The target is a YbaK/aminoacyl-tRNA synthetase-associated domain-containing protein from Chitinophaga.

Target sequence: MFYISEIQTAPPAAFKTPLQELVYTTLQHLQVPFERVDTDEAITMEDCILINEKLNVQIVKTLFLCNRQQTNFYLFVTTADKPFVTKDFSSAVGIPRVSFASVELLNNLLGTPVGGATIFGTLLDKENKVQVLIDKDVLNEEWYGCSDGTPKGYMKISREWILNDFLQHTKHTPTFIEV

Starting minibinder sequence: NEEDFDELDLEEQFDRMMKEVRKFKASGEKLSPEAREFVKRALFRARNLGYATKFKEIAEVLKQ

Computed backbone of the complex, before any changes:
């Protein structure tokens, strides 16, 4: 049976990773309201649906991508229902072919395991190596649903705050694209 | 080899990953931690690329 906690508005009592700790300490310092749940690791579509229903939000899809030379890195946020199509992305951004960045790069640059990419990883990107790209369809939702940097923690937070105040806080200017 | 893998487009990369997943499926054995991480990588690629049928198949391997 897939576990989901009740909705909580306070940080976890203990943190599992440095990024998770940084996420919640940042939200507390900036006095940003959020809802969150603790879960089992989501494996099936049914697991993901249960999380969306509990938080009453659509959890975004967040992809960590790089160019062939591994010199340019992209964090692409899109809606969960849209398949990623490399040609559409490359055309919209105006760059040559991209691929999924390695698990090692994801961990080293953004502090998450496989499948854990999150906008909050930009807190760790002090050298601004990662360009943030947002699918315009993300703007159709008032709330932003995402991982807290772990595969067992999910959040609902203001989309306006994430895309404006948070990204400004991390000094990452997003580019909005249509795909 | 690894050089050939990185030169493939994402669909071809996924096809190679899926072949490995199907070897784990056929064995029926509990996944080692390393195999589990590989299968999780395949799972998230299937989700990201919109391969719904393959996603379900991979998820079943993670639960075996």
């Amino acid at each position: 049976m897939f576990y989901i906690s009740e909705i909580q508005t306070a940080p976890p009592a203990a943190f599992k990773t440095p990024l998770q700790e940084l996420v919640y300490t940042t939200l507390q310092h900036l006095q940003v309201p959020f809802e969150r749940v603790d879960t089992d690791e989501a494996i099936t579509m049914e697991d993901c649906i249960l999380i969306n229903e509990k938080l009453n939000v659509q959890i975004v899809k967040t992809l960590f991508l790089c160019n062939r030379q591994q010199t340019n890195f992209y964090l692409f946020v899109t809606t969960a229902d849209k398949p990623f199509v490399t040609k559409d992305f490359s055309s919209a951004v105006g760059i040559p072919r991209v691929s999924f960045a390695s698990v090692e790069l994801l961990n080293n640059l953004l502090g998450t395991p496989v499948g854990g990419a999150t906008i909050f990883g930009t807190l760790l990107d002090k050298e601004n190596k990662v360009q943030v790209l947002i699918d315009k369809d993300v703007l159709n939702e008032e709330w932003y649903g995402c991982s807290d940097g772990t595969p067992k923690g999910y959040m609902k937070i203001s989309r306006e705050w994430i895309l404006n105040d948070f990204l400004q806080h991390t000094k990452h200017t997003p580019t909005f694209i249509e795909v | 080899n690894e050089e050939d893998f990185d030169e493939l487009d994402l669909e071809e990369q996924f096809d190679r990953m899926m072949k490995e997943v199907r070897k784990f499926k056929a064995s029926g054995e509990k996944l080692s931690p390393e195999a589990r991480e590989f299968v999780k990588r395949a799972l998230f690629r299937a989700r990201n690329l919109g391969y719904a049928t393959k996603f379900k198949e991979i998820a079943e391997v993670l639960k075996q």

All structures and binding outcomes described here are computed rather than measured.

## Candidate 1: Arg45Lys

Arg45, in the binder's second helix, lies against the target's Phe100. With lysine there, predicted binding is much weaker, and the starting design remains the current lead. Lysine still reaches Phe100, but the binder's Leu49 loses that ring and its Arg47 loses a backbone hydrogen bond to target Lys61. Since the charge is unchanged, arginine's flat end group may be what suits the aromatic surface.

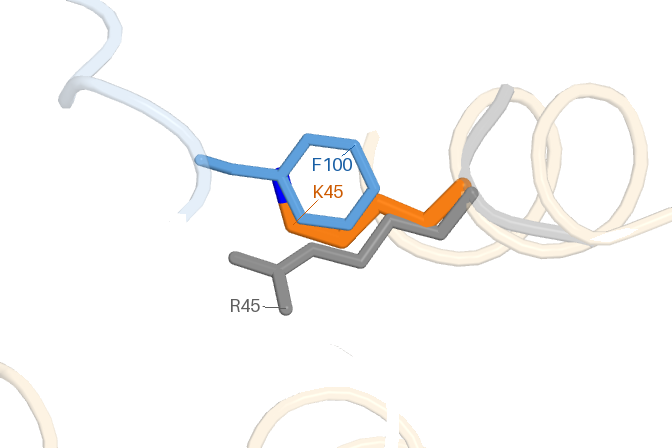
Arg45Lys beside target Phe100, with the old side chain in gray, the new one in orange and target residues in blue. Throughout, dashed lines are the polar contacts of just the one model drawn; the description keeps to bonds found in a majority of the models.

## Candidate 2: Leu10Pro

Leu10 opens the binder's first helix and touches the target's Phe84, Ser99 and Phe100. The modelled interface improves with proline, making this the current lead. Pro10 keeps those contacts and adds target Thr86 and Val98, while binder Asp6 and Leu8 gain backbone hydrogen bonds to target Ser99. A more compact residue may let this end of the helix settle closer.

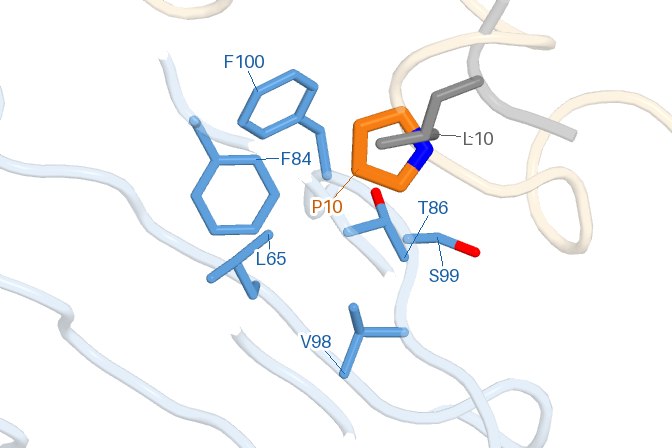
Leu10Pro among target Phe84, Thr86, Val98, Ser99 and Phe100.

## Candidate 3: Pro10Ile

Isoleucine replaces the new proline, which sits against target Phe84, Thr86 and Val98 through Phe100. The prediction is essentially unchanged, so proline stays. Ile10 touches only Ser99 and Phe100, and the binder loop's hydrogen bonds to Ser99 disappear. Those extra contacts are apparently dispensable.

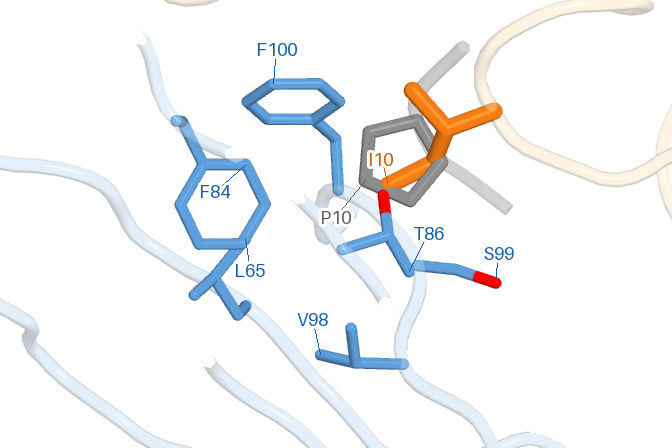
Pro10Ile with target Phe84, Thr86, Val98, Ser99 and Phe100.

## Candidate 4: Leu49Tyr

In the current lead, Leu49 of the second helix rests against target Phe84 and Phe100. Tyrosine comes out far behind in the prediction and is dropped. It touches both rings, but binder Asp6 and Leu8 lose their bonds to target Ser99. A bulkier, polar-tipped side chain may fit poorly here and shift the binder.

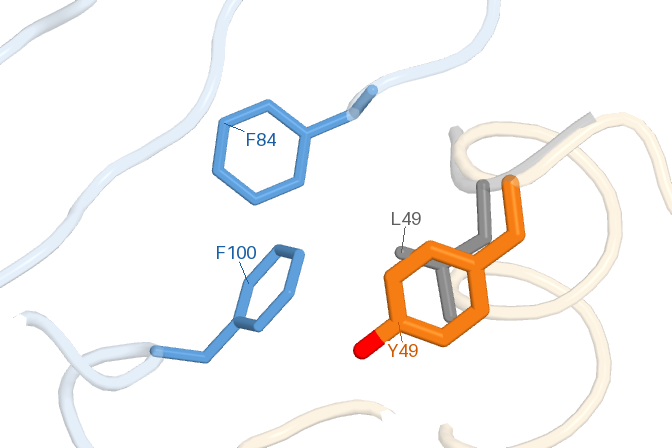
Leu49Tyr against target Phe84 and Phe100.

## Candidate 5: Pro10Ala

This replacement puts alanine where Pro10 meets the target patch around Phe84 and Phe100. Predicted binding is about the same, and the current lead stands. Ala10 packs only against Phe100, but forms a backbone hydrogen bond with target Val98, plausibly through the amide hydrogen that proline lacks. That bond and a new salt bridge from binder Glu12 to target Arg97 may offset the lost packing.

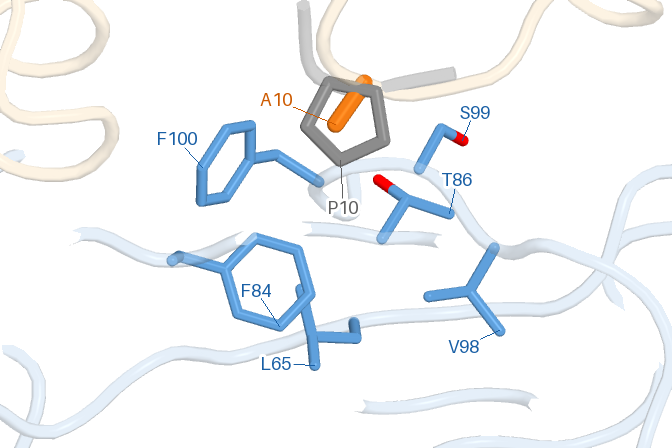
Pro10Ala near target Phe84, Val98 and Phe100.

## Candidate 6: Pro10Val

Valine takes Pro10's place among target Phe84, Thr86 and Val98 through Phe100. The modelled interface holds level, and proline is retained. Val10 keeps that packing apart from Thr86 and also bonds to the Val98 backbone. With proline, isoleucine, alanine and valine comparable, the earlier gain probably owes more to removing leucine's particular shape than to proline's ring.

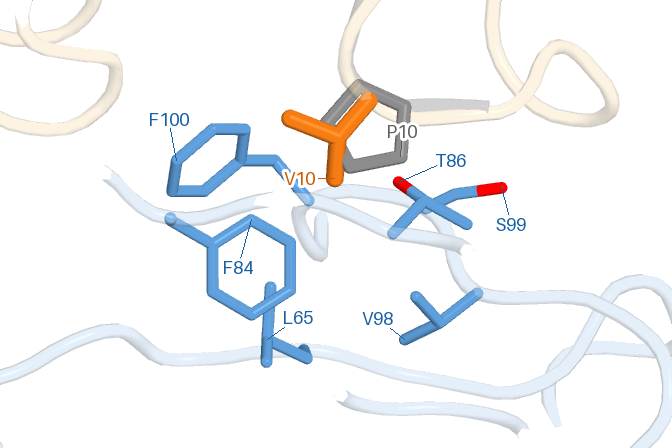
Pro10Val alongside target Phe84, Thr86, Val98, Ser99 and Phe100.

## Candidate 7: Leu49Val

Binder Leu49, spanning target Phe84 and Phe100, is shortened to valine. The modelled interface deteriorates sharply, so leucine stays. Val49 keeps Phe100 but no longer reaches Phe84, and binder Glu7 loses its salt bridge to target Arg68. Taken with tyrosine, this suggests that the site needs leucine's size and shape as well as hydrophobicity.

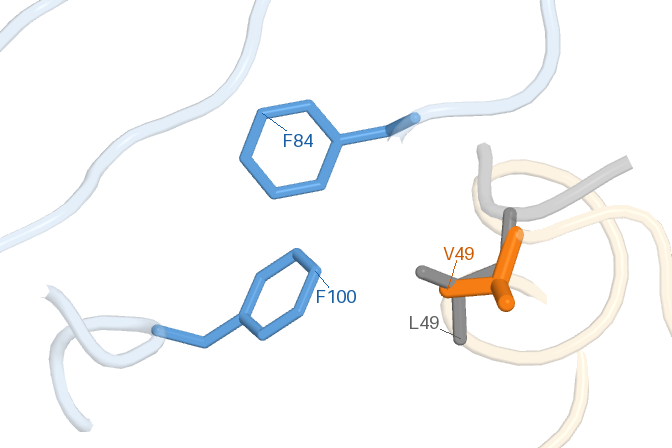
Leu49Val facing target Phe84 and Phe100.

## Candidate 8: Asp9Pro

Asp9, in the loop just before the binder's first helix, touches target Thr86. Proline here falls far behind in the prediction and is not kept. The binder has no reliable placement, so its contacts cannot be interpreted. Aspartate often caps the start of a helix, and losing such a cap while placing two prolines in a row could distort this segment.

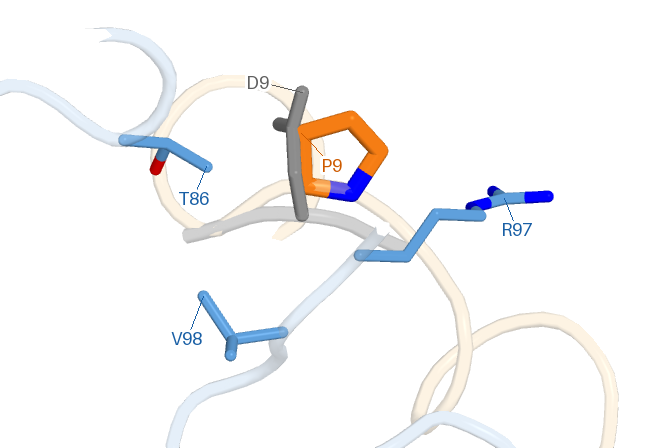
Asp9Pro, laid onto the earlier design's pose, near target Thr86, Arg97 and Val98.

## Candidate 9: Gln13Lys

From the binder's first helix, Gln13 hydrogen-bonds to the backbone of target Phe100. Lysine makes predicted binding much weaker, leaving the current lead in place. How this variant docks is uncertain, so any explanation is tentative. Glutamine's neutral amide can both donate and accept hydrogen bonds, whereas lysine only donates and brings a charge that is costly to bury.

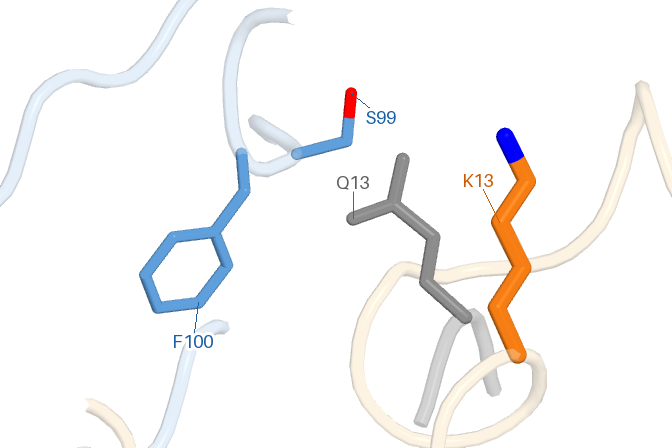
Gln13Lys next to target Ser99 and Phe100.

## Candidate 10: Arg45Tyr

Binder Arg45, still lying against target Phe100, becomes tyrosine. This candidate comes out ahead in the prediction and is now the current lead. Tyr45 keeps the Phe100 contact, and binder Glu12 gains a salt bridge to target Arg97. The order of tyrosine, then arginine, then lysine suggests that a broad, flat group suits this ring and that positive charge is unnecessary.

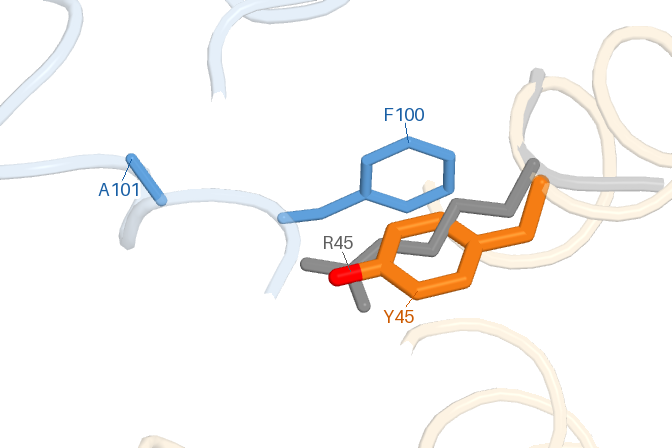
Arg45Tyr by target Phe100 and Ala101.

## Candidate 11: Arg41Tyr

One helical turn earlier, binder Arg41 leans on target Val103 and Val114. With tyrosine, the modelled interface deteriorates, and arginine is kept. Tyr41 touches the same valines and binder Phe44 gains packing on target Leu63 and Phe100, but binder Arg47 loses its backbone bond to target Lys61. A rigid ring may nudge the helix, though the contacts do not clearly explain the loss.

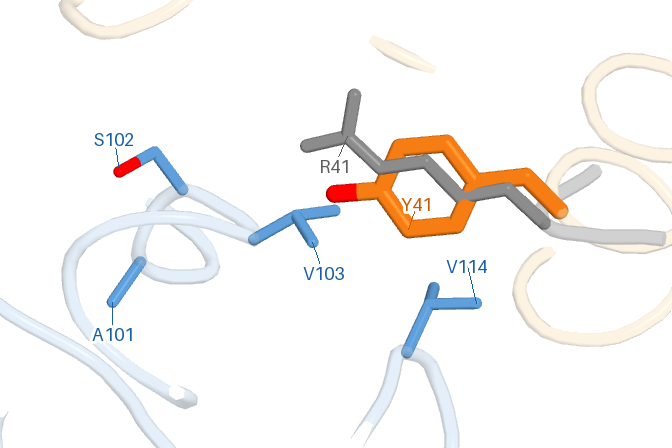
Arg41Tyr near target Val103 and Val114.

## Candidate 12: Leu49Ala

Alanine replaces the binder leucine that packs against target Phe84 and Phe100. Predicted binding is far weaker, and the current lead is unchanged. Ala49 only grazes target Pro83 and Phe84, and the bond from binder Arg47 to target Lys61 is lost. Alanine and valine probably underfill a space that tyrosine crowds.

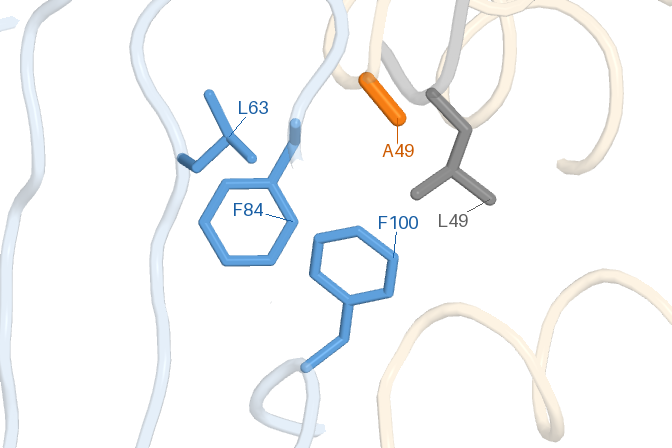
Leu49Ala with target Leu63, Phe84 and Phe100.

## Candidate 13: Ala59Asp

Ala59, in the binder's third helix, just brushes target Ile43. Aspartate finishes far behind in the prediction and is set aside. It finds no consistent partner on the target, and binder Asn48 loses its backbone bond to target Phe84, although Leu49 gains one. A carboxylate beside hydrophobic Ile43 is likely unfavorable, and it could also disturb the binder's own helix packing.

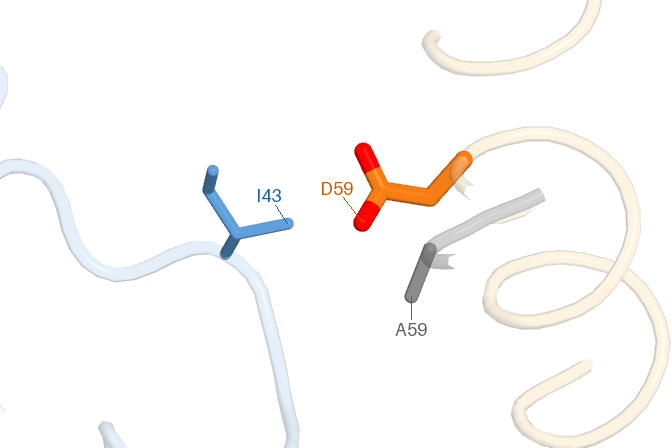
Ala59Asp near target Ile43.

## Candidate 14: Leu43Lys

The binder's Leu43, in its second helix, packs against the target's Ile43. Lysine weakens predicted binding, so leucine remains. Lys43 hydrogen-bonds to the Ile43 backbone instead of packing against the residue, and farther away, binder Pro10 loses target Phe84. The polar bond seemingly does not repay the lost hydrophobic contact.

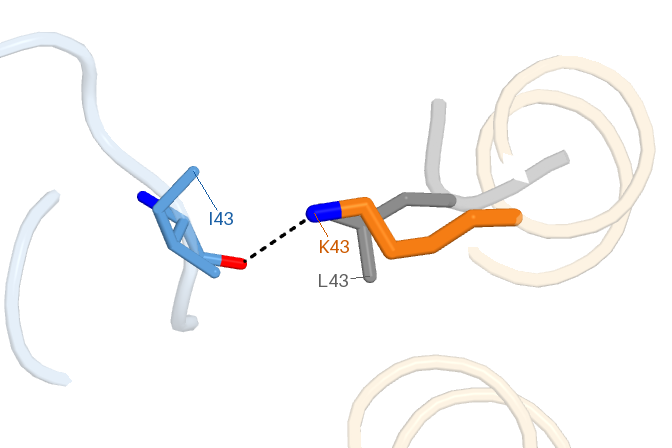
Binder Leu43Lys opposite target Ile43.

## Candidate 15: Asn48Phe

Asn48, in the binder's second helix, touches target Leu63 and makes backbone hydrogen bonds with target Lys61 and Phe84. Phenylalanine improves the modelled interface and is carried forward. Phe48 preserves those interactions and adds packing against Lys61 and Phe100, while binder Gln13 also gains contact with Phe100. The ring probably fills a largely nonpolar recess better than the small amide does.

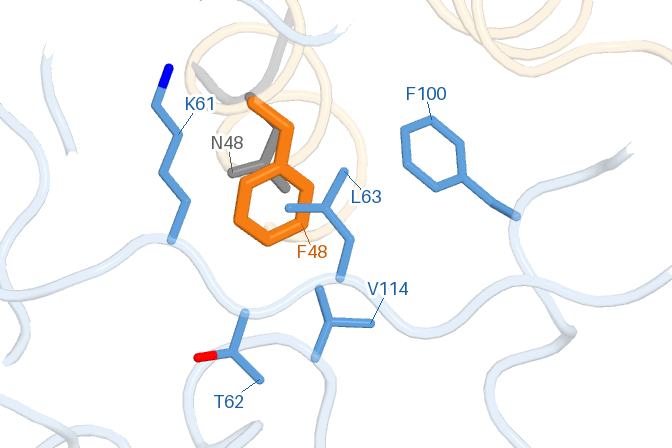
Asn48Phe among target Lys61, Thr62, Leu63, Phe100 and Val114.

## The resulting design

The best design overall combines Leu10Pro, Arg45Tyr and Asn48Phe. It comes out far ahead of the starting design in the prediction, and its interface is modelled with confidence.

Final sequence: NEEDFDELDPEEQFDRMMKEVRKFKASGEKLSPEAREFVKRALFYARFLGYATKFKEIAEVLKQ

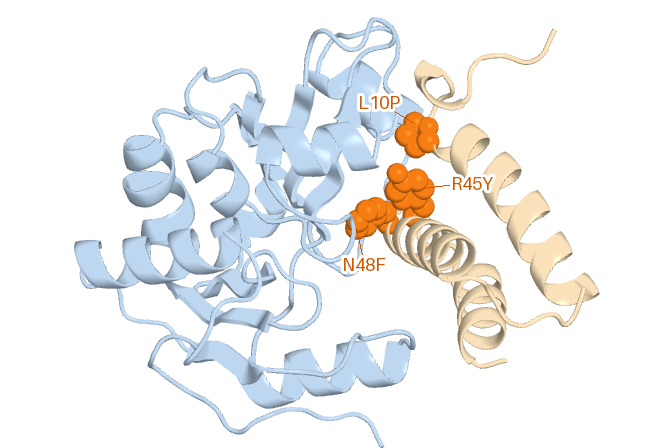
The final complex, with the target in pale blue, the binder in pale orange and the side chains that differ from the start as orange spheres.

## What the target wants

The predictions favor close nonpolar packing around the target's Phe100, Phe84 and Leu63. On the binder, that means a flat aromatic residue at 45, phenylalanine at 48 with its backbone bonds to target Lys61 and Phe84 intact, and leucine at 49. Position 10 is more permissive, with proline, valine, isoleucine and alanine performing alike and leucine less well.

Around this core, the predictions favor keeping binder Asp9 before the first helix, Gln13 against the target's Phe100 backbone, and Arg41 by target Val103. Target Ile43 anchors another hydrophobic patch, covered by binder Leu43, Phe55, Ala59 and Leu62, although Phe55 and Leu62 are not varied here.

The predictions disfavor charged binder residues at 43 and 59, lysine at 13 or 45, proline at 9, tyrosine at 41, and each larger or smaller replacement tried for Leu49.